User: A glutamate on one helix of my target, a bacterial Rrf2 family transcriptional regulator, has a nanobody's arginine, isoleucine and aspartate all gathered around it. How does that nanobody sit?

Target: MKVLNKETDYAVRALISLGMKPDGWVSAKVISGEQAIPYQFLRRILQELIRSGLVESKEGAGGGVRLGKNPAEIGVAEVIEIFQGKVQISECMFRKQLCSNRANCVLRHEIMRIERMVSSEFAKVTIGKLIDDLKAVEAMKG

Starting nanobody: QVQLVESGGGLVQVGGSLRLSCVVSGSIDDIYIMGWYRQAPGKRREMVADIYSSGDAIYAGSVKGRFTISRDNAKKTSYLQMNNVKPEDTGVYYCRLIAKKGYWGQGTQVTVSS

Here is the predicted structure of the unmutated complex.
């Protein structure tokens, strides 16, 4: 079971990389190298982040990208919504119990409740918190 | 076609109150986040408040305790109640939403005068 898709994972990594560089514009190539994200895939991810307001871009020499929002205000749940929509724990057929299988209604209600709980927990996990945790881990290695 | 229309902006005295509204129209369901951002002259656009579909809200530190965001899911509307306004609250206020994609309004001017 995978809660986060590849786009979301890479987007979170890109946002962490940008949050570690709060001053100035960062090239997509730097992010691609640091986070081991395929360059063309990263460019598509950055476009979505720019459209949503999480990232700003500047064209031309000395340009690049930077965070468009305080990392402490970016919940992972927002990133999940942008790249994969609602958190899903079960197969689409359970969620789409159209007219064919009423016996699963009670289970479906519980799955949906759990999905809302998972989404609420991801809203509390911010890019800022992940950066702080990363800095704490790096300090312990030293 | 999704459109966000802000209203309620204008002139307000220091210490006063103002209420902004954002109405979302078009074919859109399951709006996950509704929010308000602002941009003062010569400054970057900044988040003021976000409210999740759960009702949980996040505020910028500069407005905590003074501003309240709320939403009416049936009307696809968010509200920003601005109390005890200060000169630094002057700027263009933008409505924003996240529903798999990000959408923005055109903005409404708020001017705080003494």
């Amino acid at each position: 079971m995978k809660v986060l898709n590849k786009e979301t994972d890479y987007a979170v990594r890109a946002l962490i990389s940008l949050g570690m560089k709060p001053d100035g514009w960062v090239s997509a190539k730097v992010i691609s190298g640091e986070q081991a994200i395929p360059y063309q895939f990263l460019r598509r991810i950055l476009q979505e982040l720019i459209r949503s307001g999480l990232v700003e871009s500047k064209e031309g020499a000395g340009g690049g990208v930077r965070l468009g929002k305080n990392p402490a205000e970016i919940g992972v749940a927002e990133v999940i919504e942008i790249f994969q929509g609602k958190v899903q724990i079960s197969e689409c057929m359970f969620r789409k119990q159209l007219c064919s299988n009423r016996a699963n209604c009670v289970l479906r209600h519980e799955i949906m409740r759990i999905e809302r709980m998972v989404s609420s927990e991801f809203a509390k996990v911010t890019i800022g918190k992940l950066i702080d945790d990363l800095k704490a881990v790096e300090a312990m290695k030293g | 076609q999704v459109q966000l229309v802000e209203s309620g902006g204008g002139l307000v005295q220091v210490g006063g109150s103002l209420r902004l509204s954002c109405v979302v129209s078009g074919s859109i369901d399951d709006i996950y986040i509704m929010g308000w951002y602002r941009q003062a002259p010569g400054k970057r656009r900044e988040m003021v408040a976000d409210i999740y579909s759960s009702g949980d809200a996040i505020y910028a530190g500069s407005v905590k305790g003074r501003f309240t965001i709320s939403r009416d899911n049936a009307k696809k509307t968010s509200y920003l109640q601005m109390n005890n306004v200060k000169p630094e609250d002057t700027g263009v206020y933008y409505c924003r939403l996240i529903a798999k994609k990000g959408y923005w309004g055109q903005g409404t001017q708020v001017t705080v005068s003494s």

Expert: That glutamate is target Glu78. It forms a salt bridge with binder Arg96 and touches binder Ile33, while binder Asp50 pairs with nearby target Lys69. CDR1 and CDR3 also meet target Glu81, and several framework residues join in.

Every structure and outcome here is a model's prediction, not an experimental result. Numbering runs sequentially along each chain, without an antibody scheme. Each step makes substitutions in the parent sequence, meaning the best binder so far.

User: Do Asp30Leu and Tyr32Glu make it a weaker binder?

Expert: Yes, it is predicted to be far weaker, with no reliable placement on the target. In CDR1, Asp30 only grazes target Glu81, but Tyr32 rests against target Ala77 and Glu81 and hydrogen-bonds to Ser119. Replacing that ring with an acid probably costs packing and repels Glu81, though the leucine may contribute.

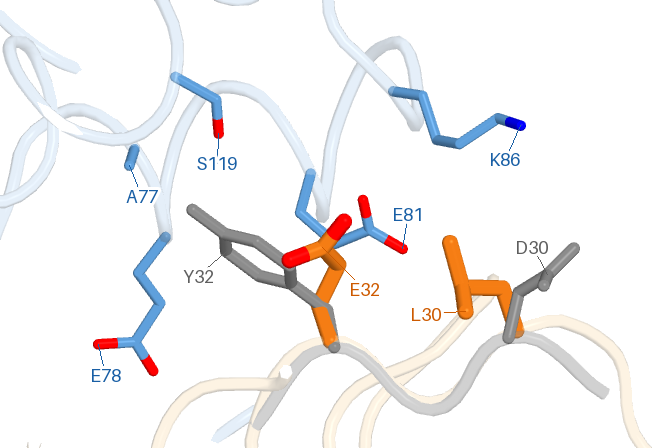
Tyr32Glu and Asp30Leu are overlaid on the parent pose, with old side chains gray, new ones orange and target residues, including Ala77, Glu81 and Ser119, blue. Dashes in these pictures mark polar contacts in a single prediction; a bond that most other predictions lack is treated as absent in the text.

User: What happens to binding if we go with Ala57Thr and Gly102Pro?

Expert: Predicted binding gets much weaker, and the arrangement becomes uncertain. Ala57 in CDR2 has no steady contact, and Gly102 in CDR3 just brushes target Arg51 and Ser52, so contacts explain little. Proline may forbid a backbone shape that glycine allows.

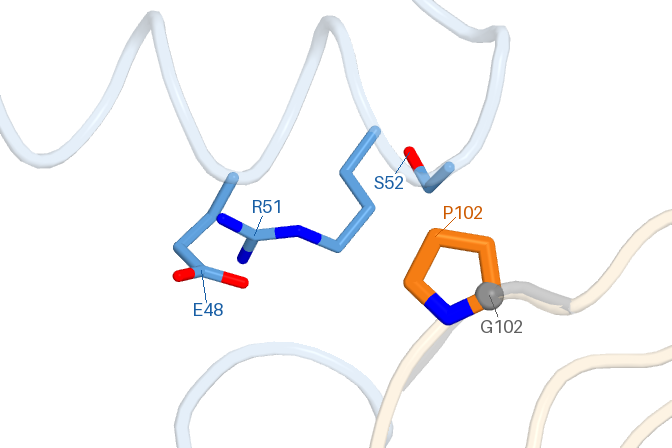
Gly102Pro is overlaid on the parent pose near target Glu48, Arg51 and Ser52.

User: Would a variant with Arg96Val and Gly102Arg outcompete the parent sequence?

Expert: No, it is expected to lose heavily, and it finds no dependable pose. Arg96 in CDR3 bridges to target Glu78 and hydrogen-bonds to the backbone of target Ser52. Valine's side chain can do neither, and an arginine at the peripheral position 102 apparently cannot compensate.

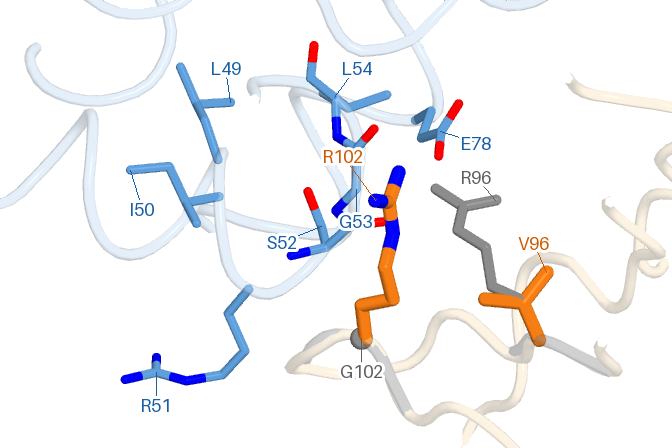
Arg96Val and Gly102Arg are overlaid on the parent pose near target Arg51, Ser52 and Glu78.

User: Do Tyr32Gln and Asp56Ser improve binding, or are they a liability?

Expert: They are a large predicted liability, leaving the complex poorly defined. Asp56 in CDR2 hardly reaches target Ser120, so suspicion falls on the ring lost from target Ala77 and Glu81. Glutamine is neutral, which suggests that avoiding negative charge at binder position 32 is not enough.

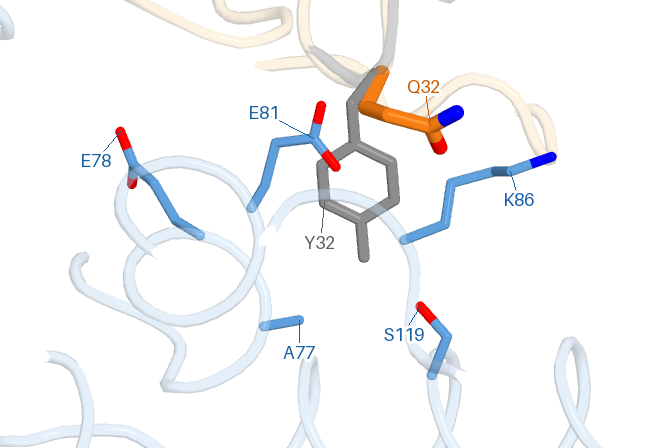
Tyr32Gln is overlaid on the parent pose near target Ala77, Glu81 and Ser119.

User: Is the binder weaker with Tyr32Phe and Lys100Gly?

Expert: Not weaker; it is predicted to be far stronger, in fact, and becomes the parent sequence. Phe32 keeps the packing against target Ala77 and Glu81 while giving up the hydrogen bond to Ser119. Gly100 in CDR3 retains lysine's backbone hydrogen bond to target Glu81, and binder Ile98 gains contact with target Glu78. A less polar ring or a more pliable loop could explain the gain, but the two are not separated.

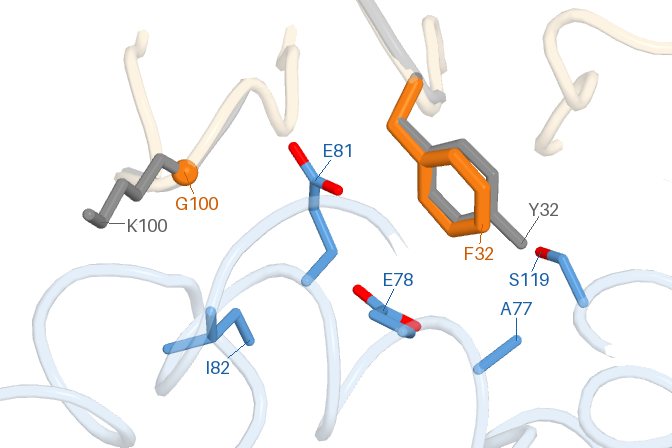
Tyr32Phe and Lys100Gly are shown with target Ala77, Glu78, Glu81 and Ser119.

User: What happens with Ala99Ser and Gly100Lys?

Expert: Modelled binding falls sharply, and no trustworthy pose remains. In the parent's CDR3, Ala99 skims target Glu81 and Gly100 bonds to it through the backbone. The result hints that glycine matters at 100, although the serine could also be responsible.

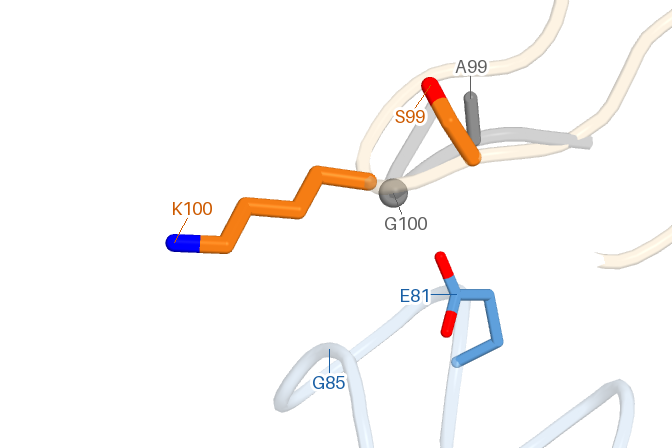
Gly100Lys and Ala99Ser are overlaid on the parent pose near target Glu81 and Gly85.

User: Would Phe32Glu with Gly100Asp outcompete the parent sequence?

Expert: No, the prediction has it losing by a wide margin, without a settled position. Both original residues contact target Glu81, so this step removes a ring and brings two acids toward a negative charge. Repulsion is a plausible cause.

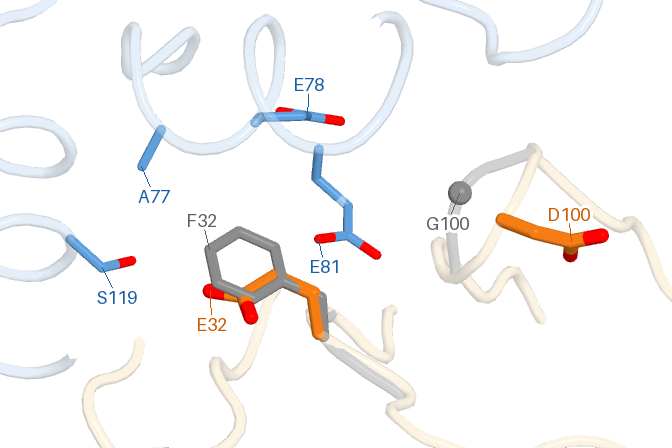
Phe32Glu and Gly100Asp are overlaid on the parent pose near target Ala77, Glu78 and Glu81.

User: Are Ile33Gly and Arg96Tyr an improvement or a liability?

Expert: They are a severe liability for computed binding, and the placement is unreliable. Target Glu78 loses two partners at once: glycine has no side chain to replace the packing of Ile33 in CDR1, and tyrosine lacks the charge for Arg96's salt bridge. Either loss might suffice.

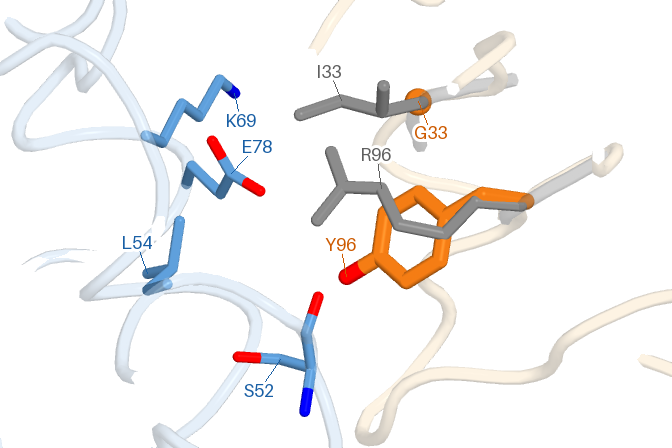
Arg96Tyr and Ile33Gly are overlaid on the parent pose near target Ser52, Lys69 and Glu78.

User: Can you tell me if Asp50Leu and Tyr52Phe weaken binding?

Expert: Yes, greatly, according to the prediction, which gives no clear pose. In CDR2, Asp50 forms a salt bridge with target Lys69, and Tyr52 leans on target Ala123. Phenylalanine keeps the ring, whereas leucine abolishes the charge pair, making it the likelier cause.

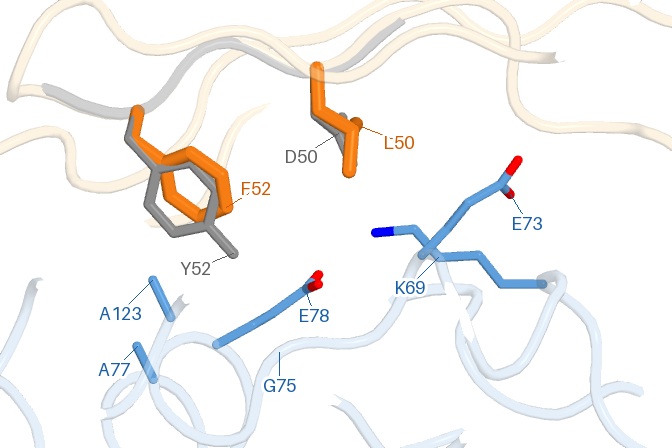
Tyr52Phe and Asp50Leu are overlaid on the parent pose near target Lys69, Glu78 and Ala123.

User: What if we go with Ile33Glu and Asp56Pro?

Expert: Binding is expected to get far weaker, with no convincing fit. The new glutamate would put a like charge where binder Ile33 touches target Glu78. Position 56 has little contact to lose, but proline might distort CDR2.

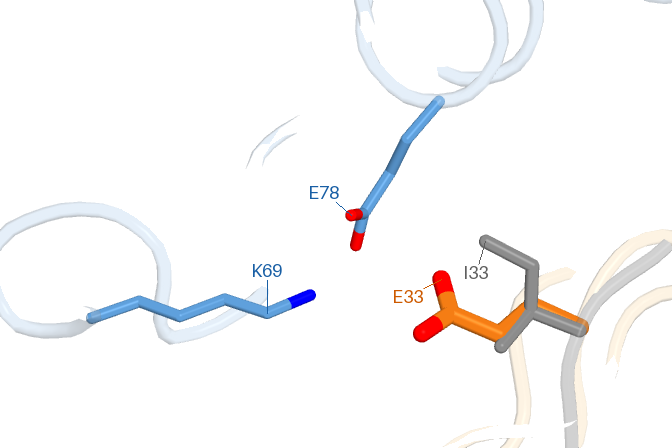
Ile33Glu is overlaid on the parent pose near target Lys69 and Glu78.

User: Would Phe32Tyr with Ile33Lys beat the parent sequence?

Expert: No, it is predicted to lose badly, and its position is unresolved. Tyrosine at 32 fits against target Ala77 and Glu81 in the starting design, so the lysine is more suspect. Although it could in principle pair with target Glu78, it gives up isoleucine's branched shape and may be repelled by target Lys69.

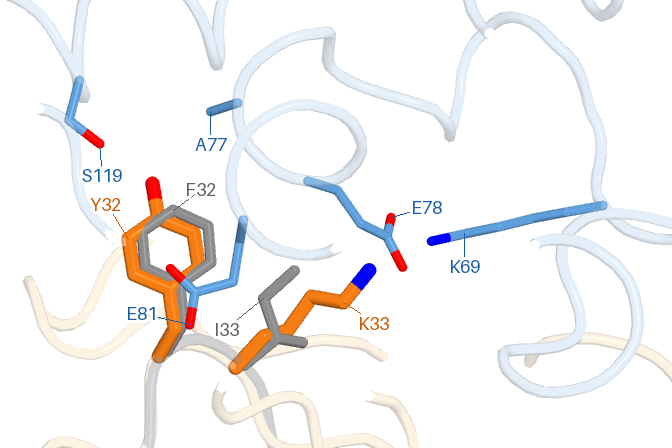
Phe32Tyr and Ile33Lys are overlaid on the parent pose near target Lys69, Glu78 and Glu81.

User: Do Arg96Phe and Ile98Lys help binding or hurt it?

Expert: They hurt modelled binding greatly, leaving no credible pose. Phenylalanine cannot reproduce Arg96's polar bonds, and lysine replaces the hydrophobic CDR3 residue lying against target Glu78 and Glu81. Moving the positive charge along the loop seems not to preserve its role.

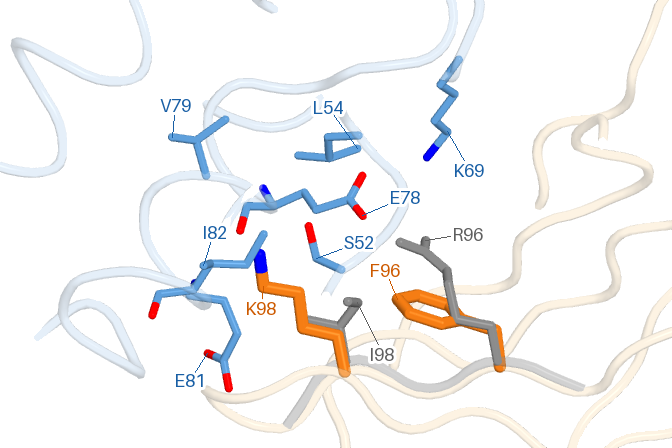
Ile98Lys and Arg96Phe are overlaid on the parent pose near target Ser52, Glu78 and Glu81.

User: Do Asp50Tyr and Ile58His make a weaker binder?

Expert: Yes, it is predicted to be weaker, and it docks differently. Asp50's salt bridge to target Lys69 is gone, and Tyr50 lies against target Met140 and Lys141 instead. In CDR2, His58 has no steady contact, where Ile58 lightly touches target Glu73. The charge pair may help hold the original orientation.

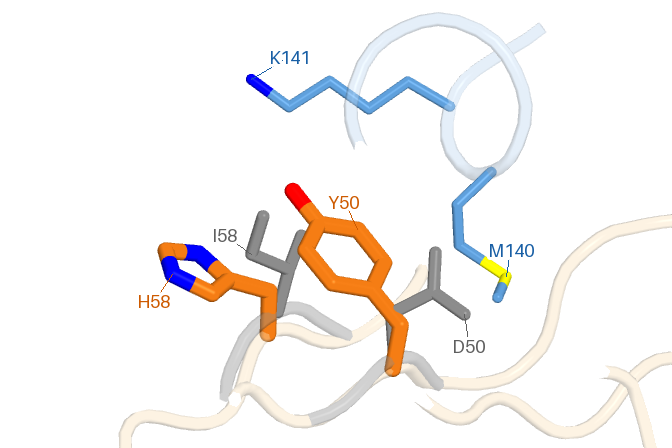
Asp50Tyr and Ile58His are shown near target Met140 and Lys141, with the parent binder overlaid on the variant's pose.

User: What happens to binding with Asp56Tyr and Lys101Gly?

Expert: Predicted binding improves, and this variant becomes the parent sequence. Where Asp56 only grazes target Ser120, Tyr56 settles against target Ala123, whose methyl group suits a ring. In CDR3, Lys101 has no steady contact, and Gly101 just reaches target Glu48.

Binder Ile58 also packs against target Glu73, and framework Tyr37 regains a hydrogen bond to target Lys69 seen in the starting design. The added packing is a plausible explanation, but the glycine may share the credit.

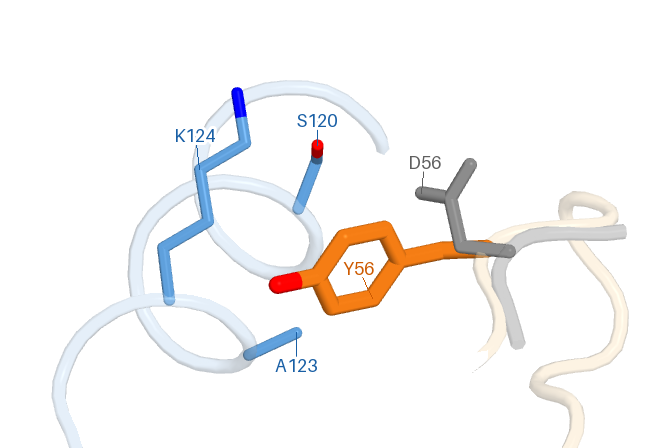
Asp56Tyr is shown with target Ser120, Ala123 and Lys124.

User: Would Ile33Thr with Ile58Arg outcompete this parent sequence?

Expert: No, it is expected to lose. Thr33 trades packing against target Glu78 for hydrogen bonds to Glu81, while Arg58 keeps contact with target Glu73 and bonds to the backbone of Ala123. Binder Phe32 moves off target Ala77 toward Gly85 and Lys86, binder Ile98 leaves target Glu78, and binder Gly100 loses its backbone bond. The new contacts seem not to repay that disruption.

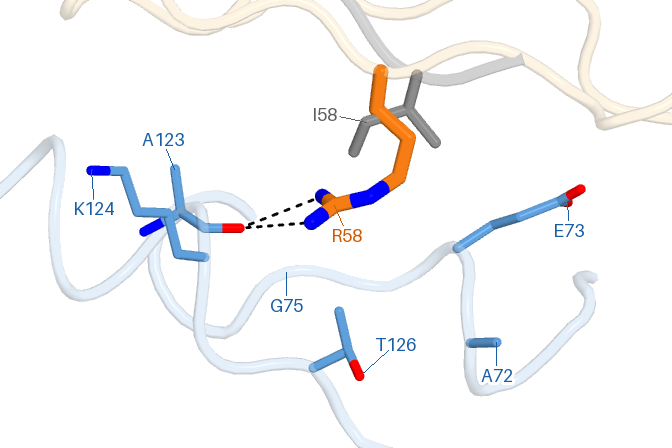
Ile58Arg is shown with target Glu73, Ala123 and Lys124.

User: Do Ile58Tyr and Arg96Asp improve binding, or are they a liability?

Expert: They are a major predicted liability, with no well-defined complex. Aspartate reverses the charge facing target Glu78, probably turning attraction into repulsion. The bulkier tyrosine beside target Glu73 cannot be judged separately.

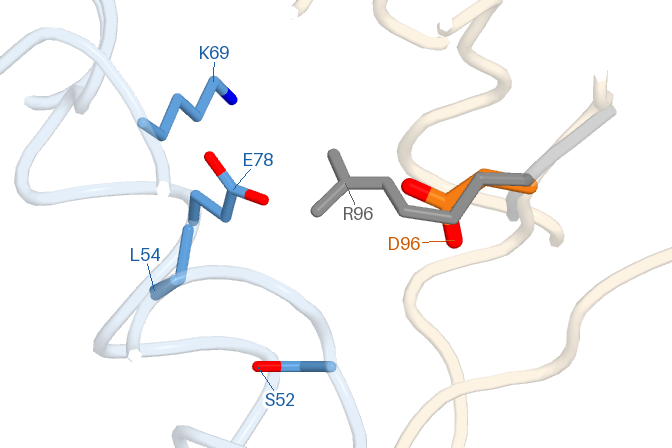
Arg96Asp is overlaid on the parent pose near target Ser52, Lys69 and Glu78.

User: Is binding weaker with Ile58Arg and Ile98Leu?

Expert: Yes, computed binding is far weaker. Arg58 again touches target Glu73 and bonds to the backbone of Ala123, and Leu98 meets target Glu78, Glu81 and Ile82 just as isoleucine does. Binder Tyr37 gains packing against target Lys69, while binder Trp104 loses its hydrogen bond to the backbone of target Arg51. These small changes hardly explain so large a drop. Branching at 98 may matter, though Arg58 features in both this loss and an earlier one.

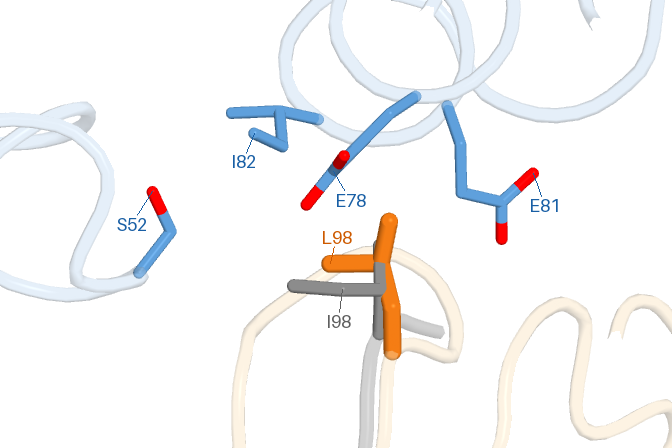
Ile98Leu is shown with target Ser52, Glu78, Glu81 and Ile82.

User: Which design is best overall?

Expert: It is the one carrying Tyr32Phe, Asp56Tyr, Lys100Gly and Lys101Gly. It is predicted to bind far better than the starting nanobody, with a confidently modelled interface.

Final sequence: QVQLVESGGGLVQVGGSLRLSCVVSGSIDDIFIMGWYRQAPGKRREMVADIYSSGYAIYAGSVKGRFTISRDNAKKTSYLQMNNVKPEDTGVYYCRLIAGGGYWGQGTQVTVSS

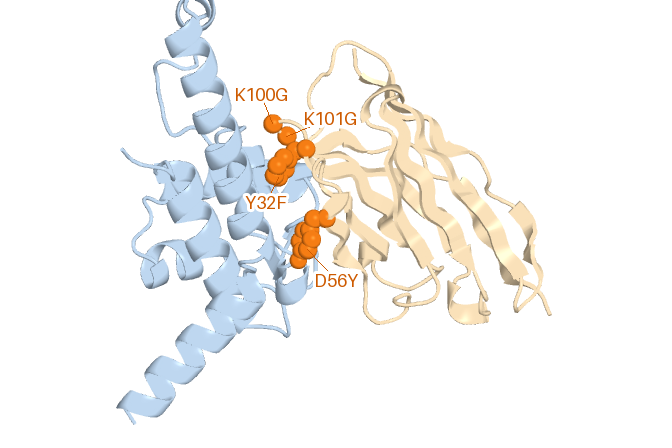
The whole final complex is shown with the target pale blue, the binder pale orange and side chains that differ from the start as orange spheres.

User: What does this target want from a binder?

Expert: The predictions favor two opposite charges on the binder: Arg96 for target Glu78 and Asp50 for target Lys69. Around them they favor nonpolar packing, with binder Phe32, Ile33 and Ile98 covering target Ala77, Glu78, Glu81 and Ile82. Even an acidic helix offers carbon surface to pack against.

The favored design also sets binder Tyr52 and Tyr56 against target Ala123 and binder Ile58 against target Glu73, with glycines at 100 and 101. Its framework contacts are present but untested: Tyr37 and Met47 at target Lys69, Arg44 bridging to target Glu56, and Trp104 at target Arg51 and Ser52.

Because the substitutions come in pairs, each single-position preference is an inference. With that caution, the predictions argue against removing either central salt bridge, adding acids near target Glu78 and Glu81, replacing the packing isoleucines, or putting proline at binder position 56 or 102.